# Antibody Fv variants against a TIGR03792 family protein

Target, a TIGR03792 family protein from Cyanobacteriota: MVIEWLTFEMAPEHRERFIQADTEIWTAALSQYSGFVSKEIWIDPARENQVTAVIRWSTREAWKSIPGDALEPVAQRFNQALEFDYEMVESREFQVRRFPTTT

Starting Fv, numbered sequentially along each chain: VH: QVQLVQSGAEVKKPGASVKVSCKASGYTFTTYSMHWVRQAPGQGLEWMGRILPSMGSTKYAPRLQDRVTMTRDTSTSTVYMELSSLRSEDTAVYYCARAGGSNPDYWGQGTTVTVSS VL: DVVMTQSPLSLPVTLGQPASISCKSSQSPSSTYAPNNLNWFQQRPGQSPRRLIYWISNRDSGVPDRFSGSGSGTDFTLKISRVEAEDVGVYYCMQEGKDQDTFGQGTRLEIK

Predicted starting complex, target first:
Amino acid sequence: MVIEWLTFEMAPEHRERFIQADTEIWTAALSQYSGFVSKEIWIDPARENQVTAVIRWSTREAWKSIPGDALEPVAQRFNQALEFDYEMVESREFQVRRFPTTT
Amino acid sequence: QVQLVQSGAEVKKPGASVKVSCKASGYTFTTYSMHWVRQAPGQGLEWMGRILPSMGSTKYAPRLQDRVTMTRDTSTSTVYMELSSLRSEDTAVYYCARAGGSNPDYWGQGTTVTVSS
Amino acid sequence: DVVMTQSPLSLPVTLGQPASISCKSSQSPSSTYAPNNLNWFQQRPGQSPRRLIYWISNRDSGVPDRFSGSGSGTDFTLKISRVEAEDVGVYYCMQEGKDQDTFGQGTRLEIK
């Protein structure tokens, strides 16, 4: 299990529109890949201009094997749906070392 | 109508600093990022950095990050670029530009900065 | 660091003939939200730059349809189907990157 951890900045009034478009476009597109496990959107209460996406991939290979050509149209559609600028200010990768127990 | 109007030409000595202004009008200032791009005489374009005006967050080209500072004043819809420890190779035309994504881009008229001893 | 390499650097073209400018990136983005975003700019003599193409192949409003962009991965092309006198200038590719935006060296287009 690998975590893709991404933080974005934008004007605070655009944050909800960003999250809505992300769900409709990015999450919808990524969920079609067999390596996609889950995605969460996190808000830091102290940072009103930030949105964090946390994406769980089954393996690094499944994640990294997605062609850039497949992702480019999704990125264009997402950015066209927004009428404001945002910036990816951090991109992190984590390997899950210990999993929670489910029953 | 979108306009970006920059401050006038500057002549500086090596080791000094310069601060160039860019006043935006005709759009919601905080919605779009503002970029700075320079062009040395007879040379290509060099991206210097950008600022998101709403919160003032910045990203700088790694080559310049220890000498460049970008700020804004939302009450006057103005961005500023300050370059310190000037050298002769900093002689250039400095442009502000609003990146538009799917919307048209807009560029300031350029500000000539000359660094000479 | 990303390096953008344009070819040719000088492009003499006969009026009415096609022109093609290549741009190669040293890296392709790997981040999910930041696939490679490539733009093309024109700078006419004595003027500020103007964007022609955004996100590889999208023409900006008011850009003639004789301009087209294409490419994927690390290889991108700007084409002019029939060069006109007003097309004289320098053309730059620019890739939006994670840490910085990077311009190519420029291609000077001239009428021969």

All structures and outcomes here were predicted computationally, and none was checked by experiment.

## CDR-L1

The first variant was VL Y33->T. The tyrosine had rested against target L6, F8, D22, W26 and M88 and hydrogen-bonded to D22 and K39. Edited this way, the binder was predicted to bind far less strongly than the starting design, which remained the running best. The variant could not be placed reliably on the target. Threonine was probably too short to fill this largely hydrophobic site or reach its polar groups.

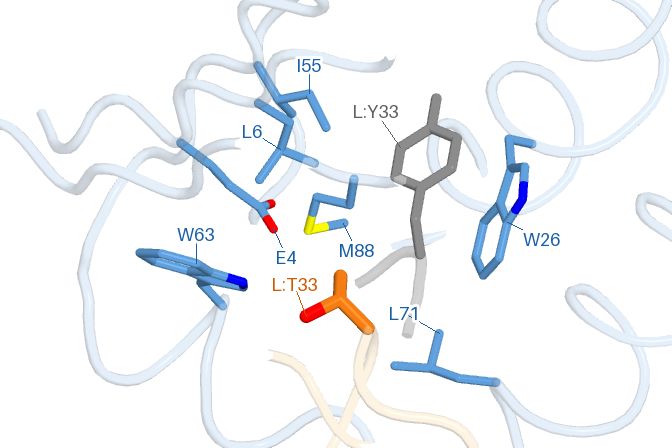
VL Y33->T laid onto the earlier pose near target L6, W26 and M88, with the old side chain gray, the new one orange and target residues blue. These views use one predicted model apiece and draw its polar contacts as dashes; the description keeps to bonds found in a majority of the models.

VL S30->Y replaced a serine that had no consistent contact with the target. As modeled, it appeared to impair binding and was not kept. The tyrosine reached target L71, while VL W55 lost contact with target Q80. The added bulk may have shifted the light chain's fit.

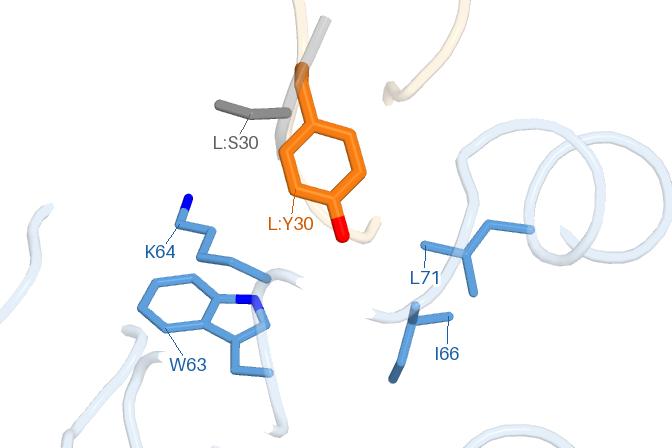
VL S30->Y beside target W63, K64, I66 and L71.

## CDR-H2 and CDR-L1

VH R50->Y and VL T32->M came together. The arginine had formed a salt bridge with target E87, and the threonine had hydrogen-bonded to target E4 while touching W26 and L30. Judged against the running best, the pair conferred greatly diminished binding in the prediction. No dependable pose emerged. Either the lost charge pair or crowding by the longer methionine could have been responsible.

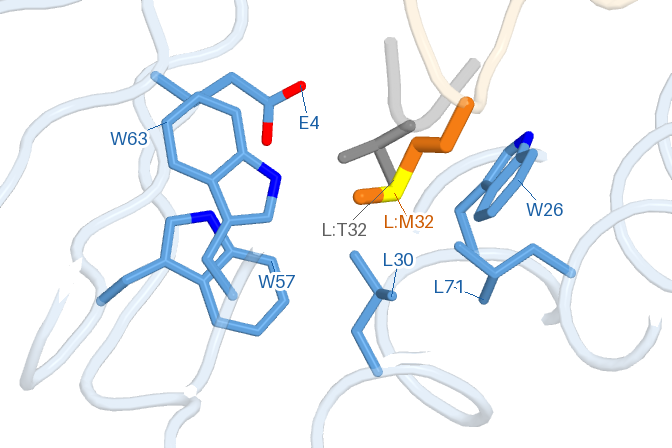
VL T32->M among target E4, W26, L30 and W63.

VH R50->E, made alone, reversed the charge that had paired with target E87. The model expected binding to fall sharply. The binder's placement was uncertain, but the likely cause was that one carboxylate would now face another, turning attraction into repulsion.

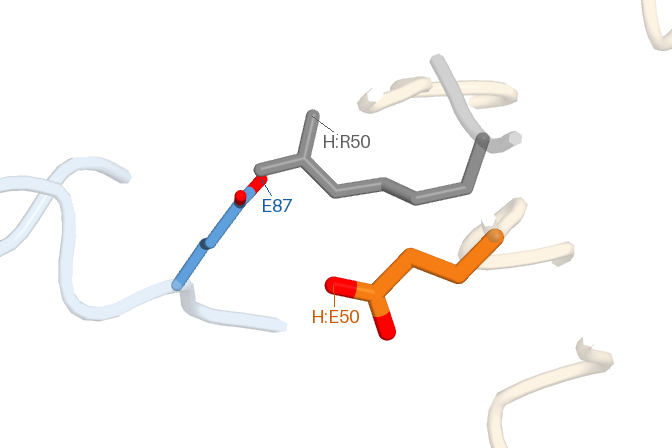
VH R50->E opposite target E87.

The next variant combined VH K59->M with VL N36->R. The lysine had also formed a salt bridge with target E87, whereas the asparagine had only grazed target E72. With both substitutions, the modeled binder appeared to bind less tightly, so the starting design stayed the running best. There was no trustworthy pose to explain the loss, and it could not be assigned to either substitution.

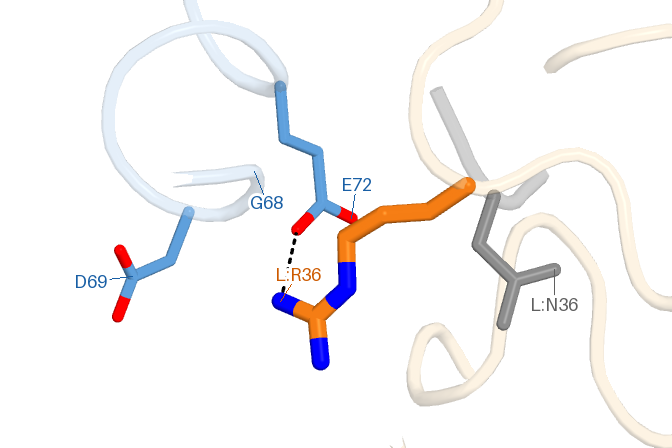
VL N36->R near target G68, D69 and E72.

## The heavy-chain loops and the CDR-L1 edge at target E4

VH T31->Y enlarged a CDR-H1 residue that had leaned on target F84 and shared a backbone hydrogen bond with target D85. When assessed, the binder was predicted to perform much like the running best, and the substitution was not carried forward. Tyrosine kept the backbone bond but touched target H14 instead of F84. VL S31 gained packing with target M88, and VL W55 lost target Q80. These exchanges plausibly canceled out.

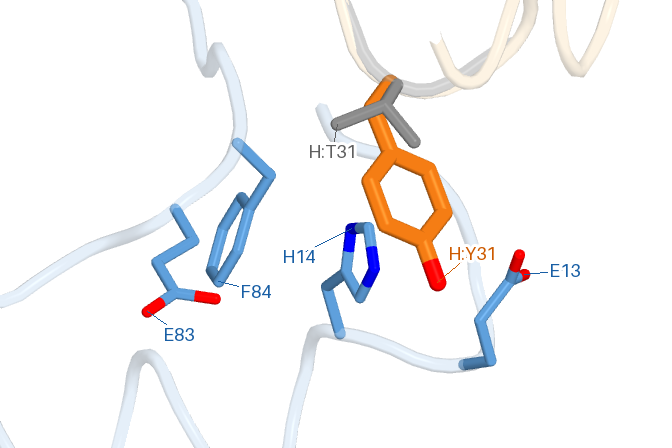
VH T31->Y with target E13, H14, E83 and F84.

VH R50->E was then paired with VL T32->S, altering both the arginine at target E87 and the threonine at target E4, W26 and L30. So edited, the binder was expected to bind much less strongly. It had no reliable binding geometry. The charge reversal alone had already produced a large predicted loss, so the effect of removing the threonine's methyl group remained unknown.

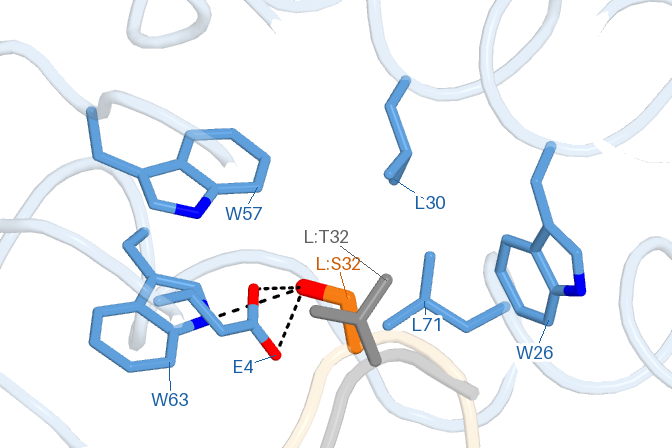
VL T32->S among target E4, W26, L30 and W57.

VL S31->T added a methyl group to a serine that had brushed target E4 and M88. In the model, it appeared to leave binding essentially unaffected, and serine was retained. Threonine made only glancing contact with the same residues and with target S91, probably too little for the extra carbon to matter.

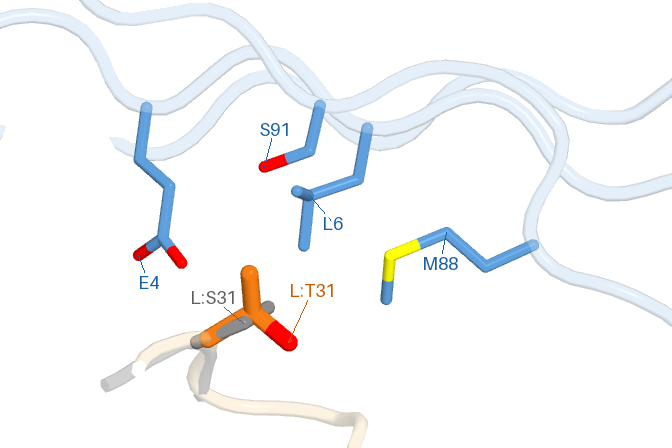
VL S31->T near target E4, L6, M88 and S91.

VH T31->D was combined with VH N103->R. The threonine had contacted target F84 and the D85 backbone, while the CDR-H3 asparagine had no lasting partner on the target. Compared with the running best, the pair conferred improved predicted binding, and both substitutions were carried forward.

The aspartate kept the threonine's contacts and added a hydrogen bond to target H14, despite lying near the like-charged target E13. The arginine formed a salt bridge with target D85 and a hydrogen bond to the backbone of target L82. Elsewhere, VH K59 gained a bond to the target M88 backbone, and VH S33 lost one to target D85. Both new side chains seemed to have found complementary partners, but neither could be credited alone.

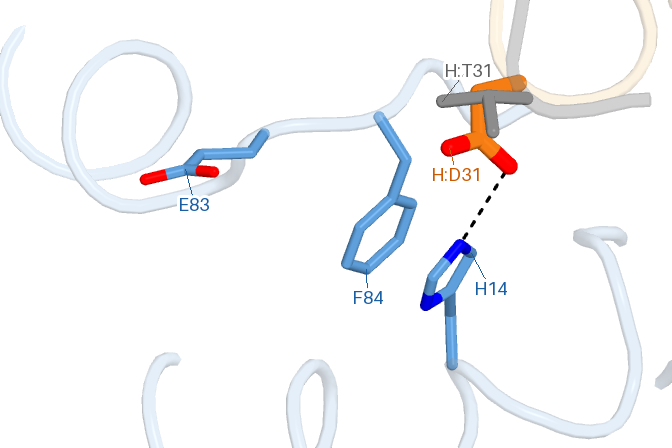
VH T31->D beside target H14, E83 and F84.

VH D31->G removed the side chain that now engaged target H14 and F84. For this variant, the model expected binding to drop steeply, and aspartate stayed. Glycine only skimmed target D85, without the backbone hydrogen bond, and neighboring VH Y32 let go of target E83. Threonine, tyrosine and aspartate had all supported that backbone bond, suggesting that glycine's flexibility or lack of packing loosened the loop.

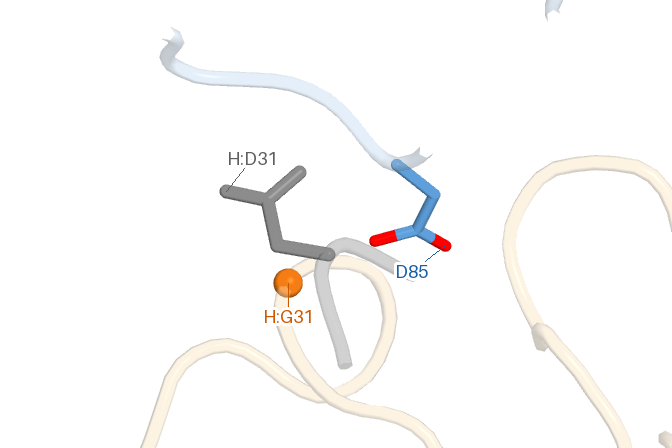
VH D31->G near target D85, with the old binder laid onto the new pose.

## Around target strand residues E9 and E87

VH S57->H changed a CDR-H2 serine that had hydrogen-bonded to target E9. With histidine, the binder appeared in the prediction to bind less tightly, and the substitution was dropped. The ring lay against target E9 and hydrogen-bonded to both E9 and N49. Changes elsewhere were mixed: VH R103 gained target F84, for example, while VH K59 lost its packing with target E87 and its bond to M88. The contacts did not clearly explain the decline.

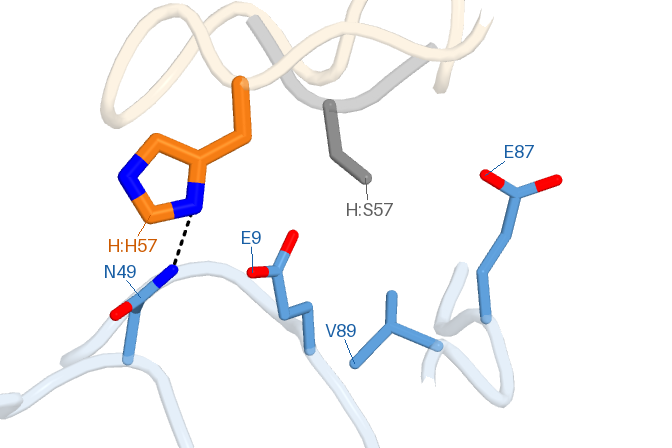
VH S57->H with target E9, N49, E87 and V89.

VH K59->V was made alongside VH S102->G. The lysine had held target E87 through a salt bridge and bonded to the M88 backbone, and the serine had scarcely reached target Q80. On assessment, the binder's predicted performance about matched the running best, which stayed unchanged. Valine made only marginal contact with target E87, and glycine had no stable partner. VH R50 and VH L52 both gained packing with target E87, which may have compensated for the missing lysine.

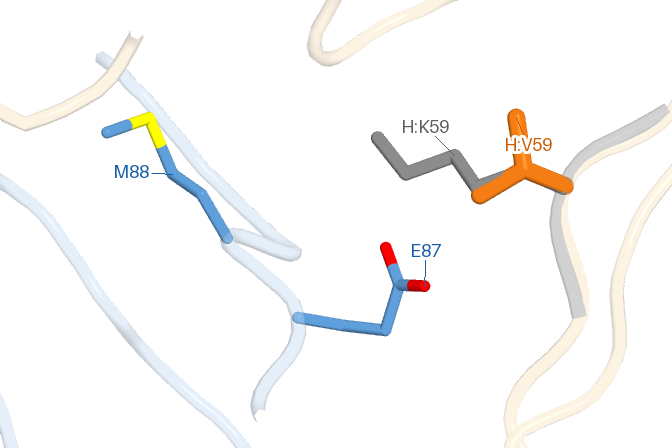
VH K59->V beside target E87 and M88.

## CDR-L1 at the target helices

VL P35->V replaced a proline that had sat against target helix residues E72 and A75. After this substitution, the binder was predicted to bind more strongly and became the running best. Valine kept those contacts and added target L71. VL T32 also gained contact with target L30 and a hydrogen bond to W63, although VL Y33 lost target F78. The branched hydrophobic side chain probably fitted the helix better, and removing proline's constraint may have let the loop settle.

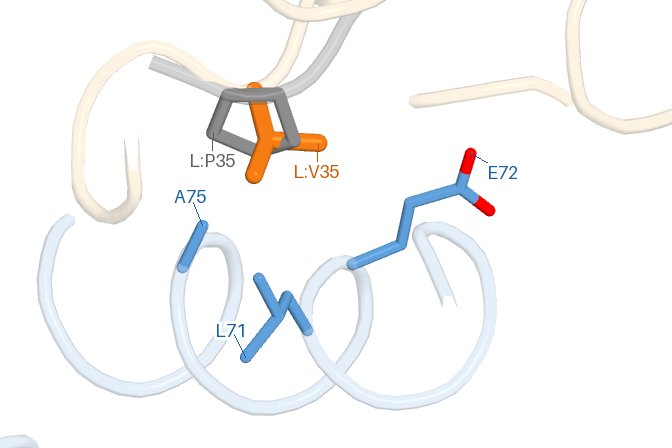
VL P35->V against target L71, E72 and A75.

VL Y33->K exchanged the ring that had nestled against target L6, F8 and W26 and hydrogen-bonded to D22 and K39. When modeled, it appeared to impair binding severely, so tyrosine was kept. Lysine still touched target L6 and W26 and formed a salt bridge with D22, but it lost F8 and brought a positive charge close to target K39. Together with the threonine variant, this suggested that the site favored a large, neutral aromatic residue with a polar tip.

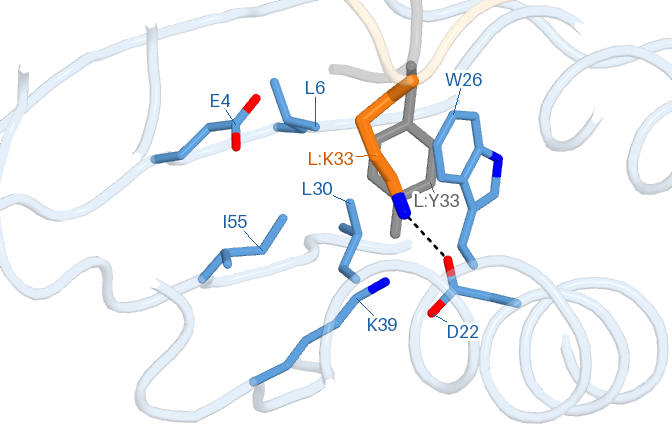
VL Y33->K among target L6, D22, W26 and K39.

## The CDR-H2 tip

VH M55->S shortened a methionine that had lain against target N49. Judged against the running best, it conferred improved binding in the model and was carried forward. Serine kept contact with target N49 and both touched and hydrogen-bonded to E9, while VH S57 gave up its own bond to that glutamate. VH L52 gained contact with target E9, VH S54 bonded to the target A11 backbone, and VH K59 gained a salt bridge with target E87. A small hydroxyl side chain likely suited this polar patch and let the loop sit closer.

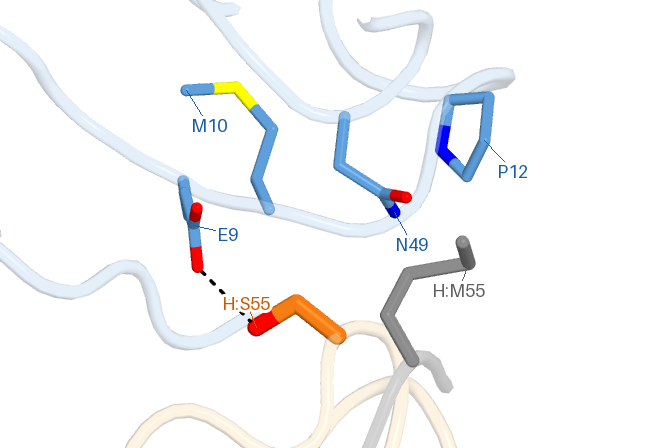
VH M55->S near target E9, M10, P12 and N49.

## The whole interface

The best design overall carried VH T31->D, VH M55->S, VH N103->R and VL P35->V. It was predicted to bind far better than the starting Fv, and its interface was modeled with confidence.

Final Fv: VH: QVQLVQSGAEVKKPGASVKVSCKASGYTFTDYSMHWVRQAPGQGLEWMGRILPSSGSTKYAPRLQDRVTMTRDTSTSTVYMELSSLRSEDTAVYYCARAGGSRPDYWGQGTTVTVSS VL: DVVMTQSPLSLPVTLGQPASISCKSSQSPSSTYAVNNLNWFQQRPGQSPRRLIYWISNRDSGVPDRFSGSGSGTDFTLKISRVEAEDVGVYYCMQEGKDQDTFGQGTRLEIK

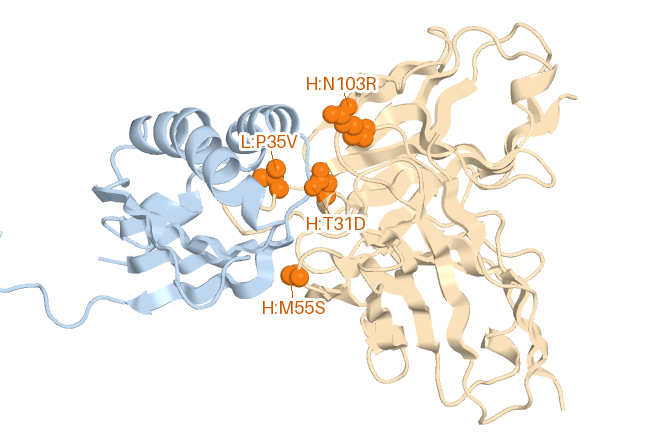
The final complex, with the target pale blue, the binder pale orange and side chains that differ from the start as orange spheres.

On the light chain, the predictions favored tyrosine at VL 33, with its ring against target L6, F8 and W26 and its hydroxyl toward D22 and K39. They preferred valine to proline at VL 35, facing target L71, E72 and A75. VL T32 bonded to target E4 but was never varied alone.

On the heavy chain, they favored a positively charged arginine at VH 50 opposite target E87, and small polar serines at VH 55 and VH 57 near target E9. Aspartate at VH 31 and arginine at VH 103 were favored as a pair, although only the aspartate remained among the final design's main contacts. VH 59 appeared more tolerant, though it was only changed alongside other positions.

The predictions argued against a short or charged replacement for VL Y33, an acid at VH 50, glycine at VH 31, and bulky rings at VL 30 or VH 57, even where those rings made new contacts.